The target is a phosphohistidine phosphatase from Sphingobacteriaceae.

Target sequence: MAKQLVLVRHGKSDWAASGTADFDRPLNHRGNKNAPEMAERMSKRELIPELLVSSPAKRALTTAKHFAETWNIPKESILKEPSIYEANTNALLAVVNKLDPQYDRVALFGHNPGLTDFLNYLADAHIYNLPTASVVYIDFPFDDWSLVSHHTGSLWLFDYPKNTDPV

Starting minibinder sequence: MSDEEARRAIEEFVRLAREDVRANRGSRRFSPSVRRAFRELNAALDRSQRLLLLRRFAEVMRQR

Here is the predicted structure of the unmutated complex.
Amino acid sequence: MAKQLVLVRHGKSDWAASGTADFDRPLNHRGNKNAPEMAERMSKRELIPELLVSSPAKRALTTAKHFAETWNIPKESILKEPSIYEANTNALLAVVNKLDPQYDRVALFGHNPGLTDFLNYLADAHIYNLPTASVVYIDFPFDDWSLVSHHTGSLWLFDYPKNTDPV
Amino acid sequence: MSDEEARRAIEEFVRLAREDVRANRGSRRFSPSVRRAFRELNAALDRSQRLLLLRRFAEVMRQR
């Protein structure tokens, strides 16, 4: 089966003015609302990943837990991958190249600018910025994660929360 | 790389990839040598040549 990589930027986070370490910054109210909404959109399209891999930073992992809950995926099955935290393209590529071949659709939950740069590295997408809670699907024409590399992917879907609150 | 050189390199890579598939039935990963050859070739190609590589490789994958 061909591989599909899903990139998710964490939901909107709180500015921790009171000495909270960056790693421990929580999602704010909007972030906690947007994450399950985006997961529901992907569920309605039958686009649920088989494996969730997340930065262990609080905002990314909380986002992944919202997606897992909405998708009825056990939260304990989320793989925590420390190298995604503050990752550049090379670090993200190393994570992807080592993915278990049994999984054909895998989501990575991470951070900018790394995720935006990685999308453009993989798919030549020319995307300026991935908003918080963005979800991107990238297709590859092969069944081996270790072949994922520069410009081998195609941007298939890019979605994000609209700046429209409920009335 | 010229388009003629690229076509020759892509066909040589396809040959190696097909041999790897036959030699490693049941494996869901290519051998290290095939993976290295793919990355080196991909890095040497321009955009249109890369699209040809990816299309030809997809044909190899369908034959598994």

All structures and binding outcomes described here are computed predictions, not measurements.

The first mutant makes F30Y in the starting binder, which serves as the reference. F30, in a loop, rests against target D144 and L147 and hydrogen-bonds to D144 through its backbone. Predicted affinity after F30Y stands about level with that of the reference. Y30 makes the same contacts, and binder M61 also reaches target A2. The added hydroxyl seems to contribute little here, and F30 stays.

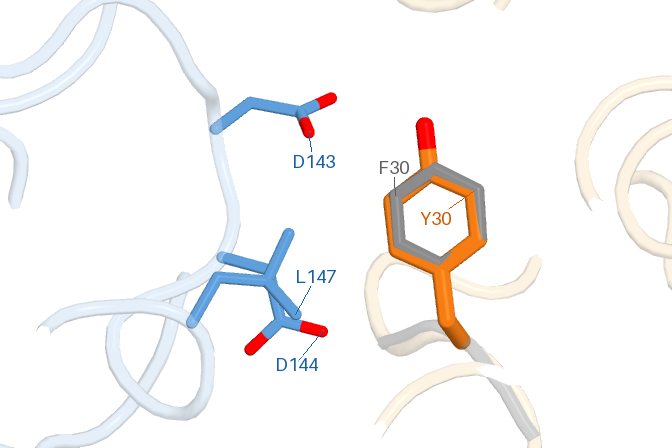
F30Y, with the old side chain in gray, the new one in orange and target D143, D144 and L147 in blue. Only one of the repeated predictions is pictured each time, with dashes for its possible hydrogen bonds; only those that persist from model to model count as bonds in the text.

R35P replaces an arginine in binder helix 2 that lies against target L147. With R35P, the binder is expected to bind about as tightly. Proline touches target S146 instead, so one contact may simply offset the other. The reference is unchanged.

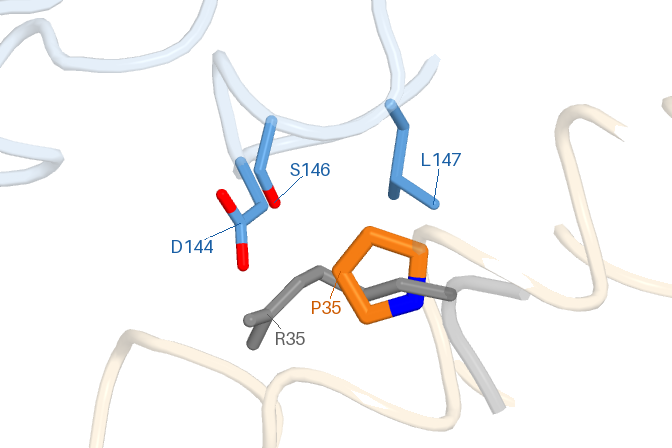
R35P beside target D144, S146 and L147.

F38L shrinks a helix 2 side chain that sits among target F142, L147 and T152. The mutation is predicted to leave the binder less able to bind. The mutant cannot be placed reliably on the target, so its contacts are unknown, but leucine plausibly fills this largely nonpolar patch less well than the ring does. F38 is kept.

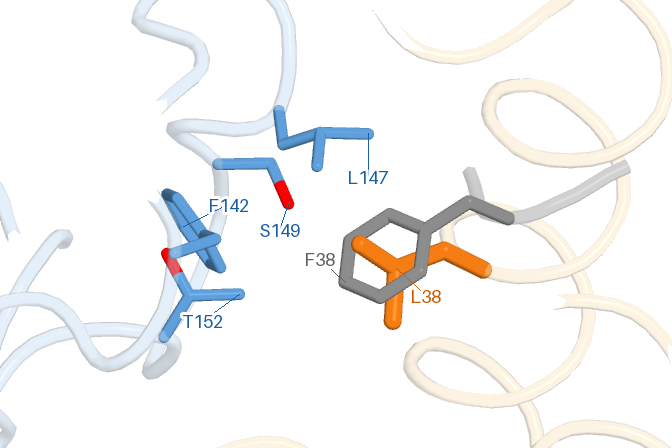
F38L with target F142, L147, S149 and T152.

N42K, also in helix 2, replaces an asparagine that hydrogen-bonds to the backbone of target H150. Computed affinity after N42K falls below that of the reference. Again the bound arrangement is uncertain. A long, charged lysine may be unable to reproduce the short amide's bond, and N42 remains.

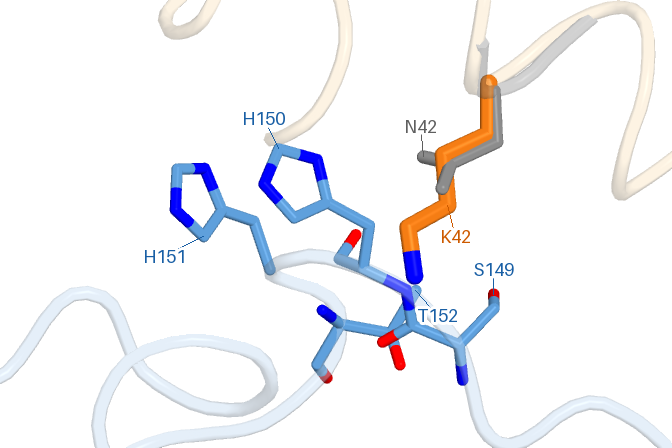
The N42K mutant laid onto the reference pose, with target S149, H150, H151 and T152.

M61E puts an acid in binder helix 3, where methionine contacts target F142 and D143. With M61E, the binder is expected to bind roughly as tightly. E61 keeps both contacts and hydrogen-bonds to the D143 backbone, while the salt bridge to D143 passes from binder R64 to R28. These changes appear to balance, and the mutation is not kept.

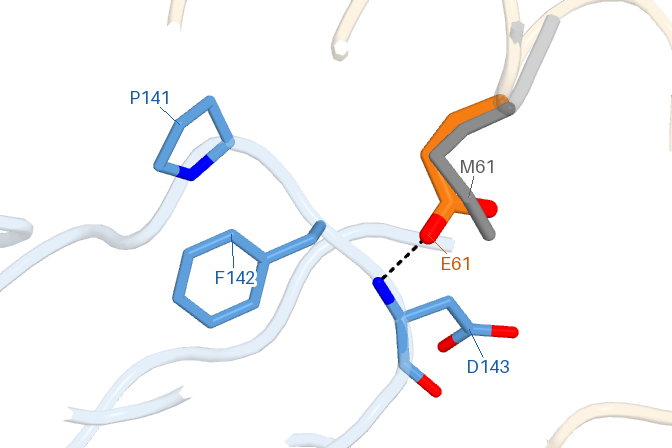
M61E near target P141, F142 and D143.

R47K changes a helix 3 arginine that forms a salt bridge with target D124. This mutant is predicted to be about as able to bind as the reference. Lysine makes the same bridge, suggesting that either positive side chain will serve. R47 stays.

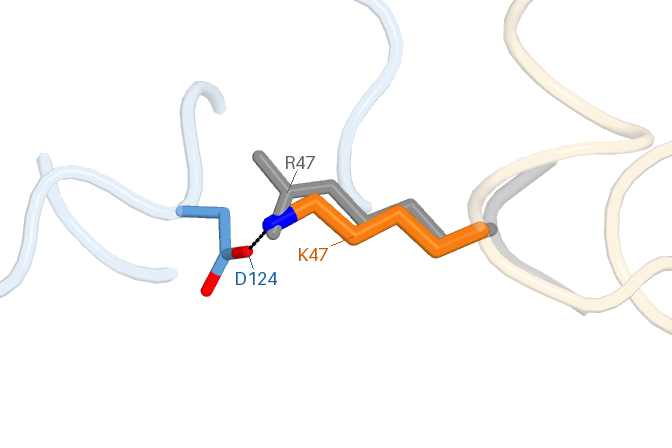
R47K opposite target D124.

R35K returns to the helix 2 arginine that leans on target L147. Modelled affinity after R35K is about level with that of the reference. K35 touches target S146 and L147, hydrogen-bonds to S146 and forms a salt bridge with D144. The new polar bonds may only repay the cost of displacing water, and the mutation is set aside.

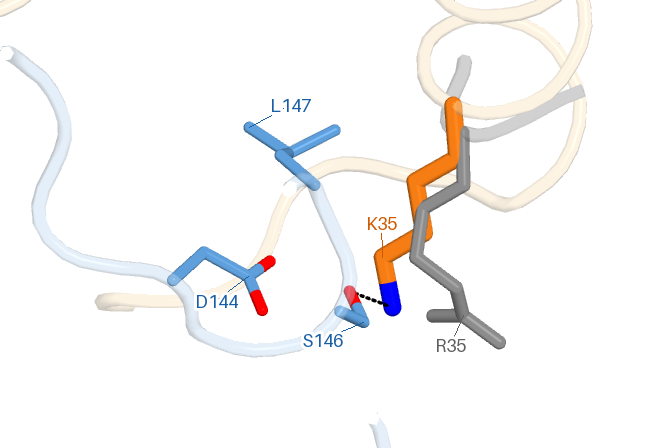
R35K with target D144, S146 and L147.

R64L replaces the binder's C-terminal residue, a salt-bridge partner of target D143. With R64L, binding is expected to be about as tight. Leucine finds no lasting contact, and binder R28 loses its hydrogen bond to the backbone of target P101. A bridge at a presumably mobile chain end seems to be worth little. The reference keeps R64.

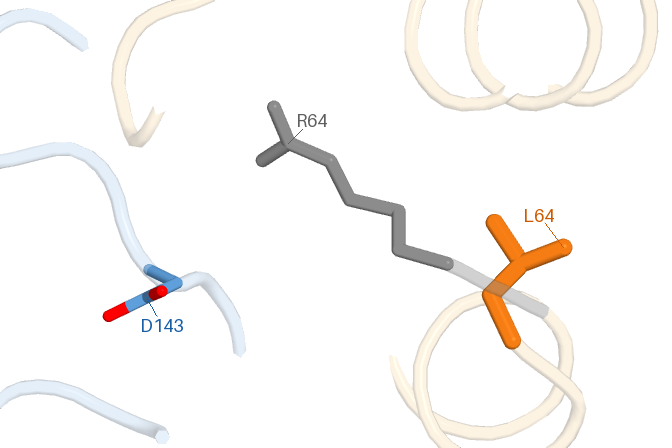
R64L near target D143.

F57I exchanges a helix 3 ring, which lies against target F142 and L147, for a smaller branched side chain. The mutation is predicted to leave the binder far better able to bind. I57 touches only F142 in this mutant, so the contacts alone do not explain the gain. Less bulk may let the helices settle better against the target. F57I joins the reference.

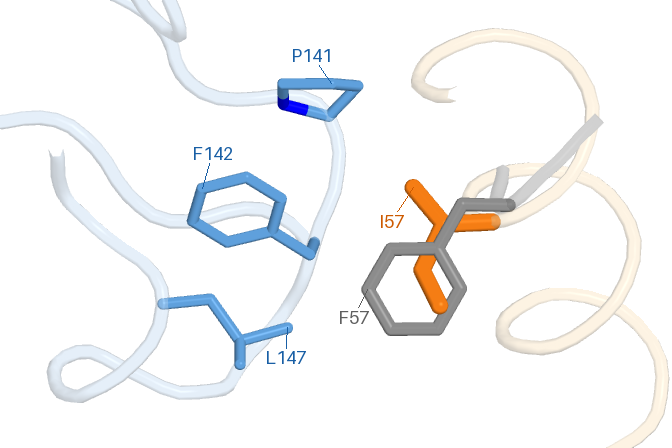
F57I among target P141, F142 and L147.

M61E is now tried alongside I57, again replacing the methionine that meets target F142 and D143. Predicted affinity stands about level with that of the new reference. E61 retains these contacts and bonds to the D143 backbone, but it also lies near that residue's negative charge, which may cancel any benefit. M61 stays.

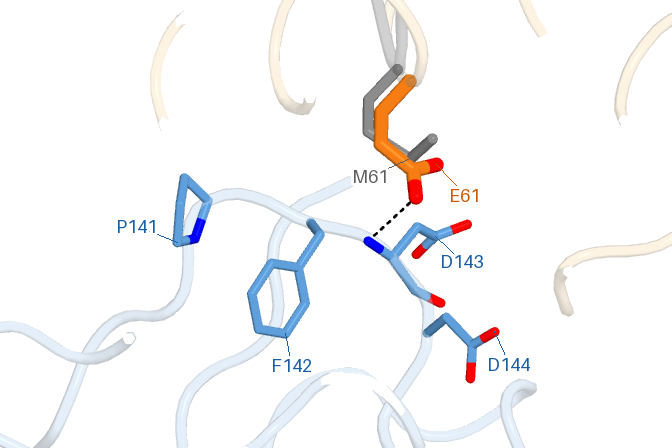
M61E with target P141, F142, D143 and D144.

F30Y is likewise repeated with I57 present, where F30 still contacts target D144 and L147 and makes its backbone bond to D144. With F30Y, the binder is now expected to bind far more tightly. Y30 has the same partners, but binder F38, A58 and M61 gain contacts with target F142, P141 and A2, respectively. Since the mutation was neutral alongside F57, its benefit probably depends on how the I57 binder is seated. The reference becomes F30Y+F57I.

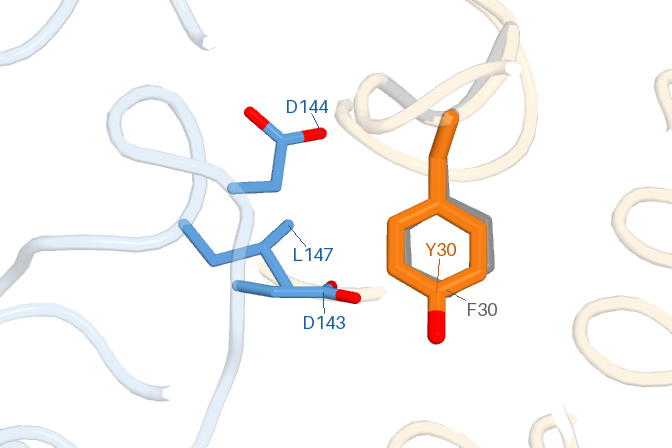
F30Y beside target D143, D144 and L147.

R39V removes a helix 2 arginine that hydrogen-bonds to the backbone of target S146. The mutant is predicted to be about as capable of binding as the reference. Valine only grazes target S146 and S149, and the hydrogen bonds from binder R35 to S146 and binder N42 to S149 disappear. These bonds seem dispensable, though the mutation is not carried forward.

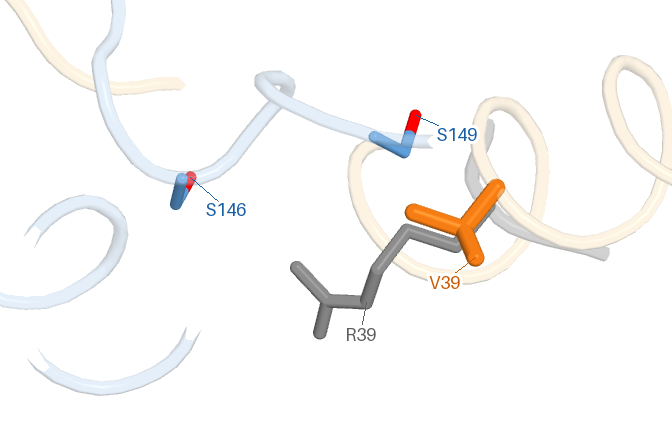
R39V near target S146 and S149.

R35V replaces an arginine that, in this reference, touches target S146 and L147 and hydrogen-bonds to S146. Computed affinity after R35V stands above that of the reference. V35 touches both residues without the bond, and binder R39 gains a hydrogen bond to target N97. A compact nonpolar group may cover L147 with less loss of flexibility than a long charged one. The reference becomes F30Y+R35V+F57I.

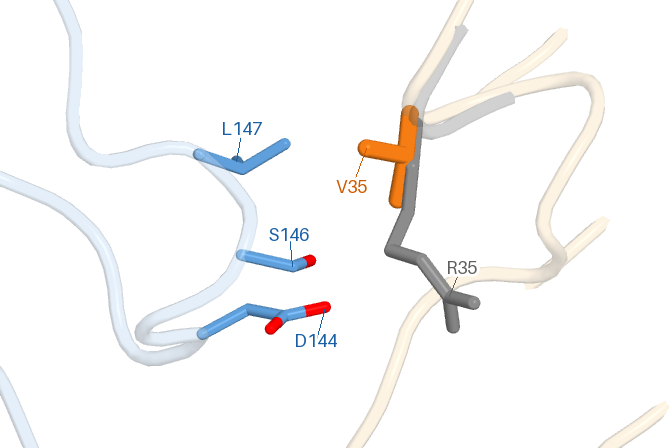
R35V against target D144, S146 and L147.

F38Y adds a hydroxyl to the binder ring nestled among target F142, L147 and T152. With F38Y, the binder is expected to bind far less tightly. Y38 touches L147 and bonds to its backbone but leaves F142 and T152. Binder V35 and A58 part from target L147 and P141, and binder R28 loses its bond to the backbone of target Q102. Accommodating the hydroxyl probably displaces the ring and disturbs the wider interface. F38 is retained.

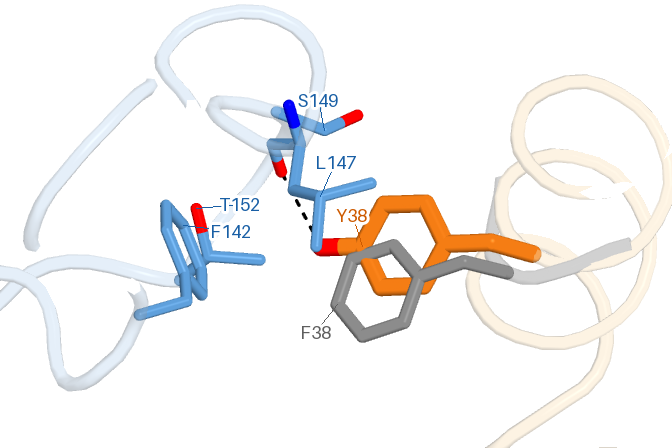
F38Y with target F142, L147, S149 and T152.

R50Q neutralizes a helix 3 residue lying against target H151. The mutation is predicted to leave the binder about as able to bind. Q50 keeps that contact and hydrogen-bonds to the backbone of target H150. Binder R47 trades its bridge with target D124 for a bond to the H151 backbone, and binder R28 loses its bond to target Q102. Gains and losses apparently even out, and R50 stays.

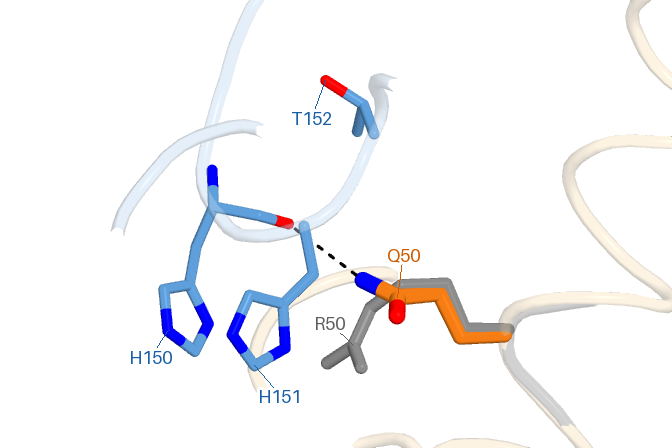
R50Q beside target H150, H151 and T152.

V35N puts a polar amide where the binder's valine meets target S146 and L147. Modelled affinity after V35N stands far below that of the reference. N35 hydrogen-bonds to S146 but no longer covers either residue, while binder Y30 and F38 lose their packing against target D144 and F142. Asparagine probably lacks the hydrocarbon surface that valine, proline and the stems of arginine and lysine all offer. V35 is kept.

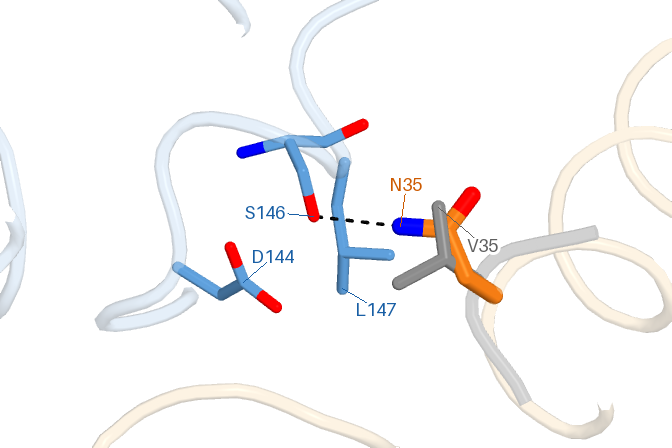
V35N with target D144, S146 and L147.

The best design overall is F30Y+R35V+F57I, which has a confidently modelled interface and is predicted to bind far more tightly than the start.

Final sequence: MSDEEARRAIEEFVRLAREDVRANRGSRRYSPSVVRAFRELNAALDRSQRLLLLRRIAEVMRQR

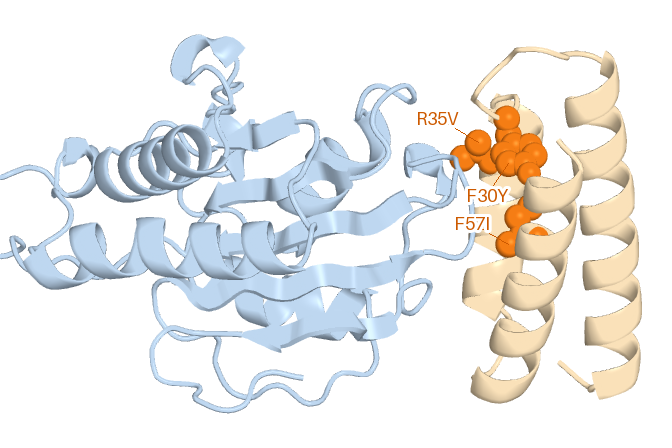
The final complex, with the target in pale blue, the binder in pale orange and the side chains changed by F30Y+R35V+F57I as orange spheres.

The predictions favor a binder that fits closely over the nonpolar surface around target P141, F142 and L147. On the binder, that means phenylalanine at 38, isoleucine in preference to phenylalanine at 57, and a compact nonpolar valine at 35. Tyrosine is favored at 30, beside target D144 and L147, once I57 is present. Asparagine is preferred at 42, where it bonds to target S149 and the H150 backbone.

The mutations to avoid, by the same predictions, are leucine or tyrosine at 38, lysine at 42 and asparagine at 35. Binder positions 39, 47, 50, 61 and 64 tolerate the substitutions tried, and extra hydrogen bonds or salt bridges bring no dependable gain. Modelled binding to this target appears to depend more on the shape of the nonpolar contact than on added polar bonds.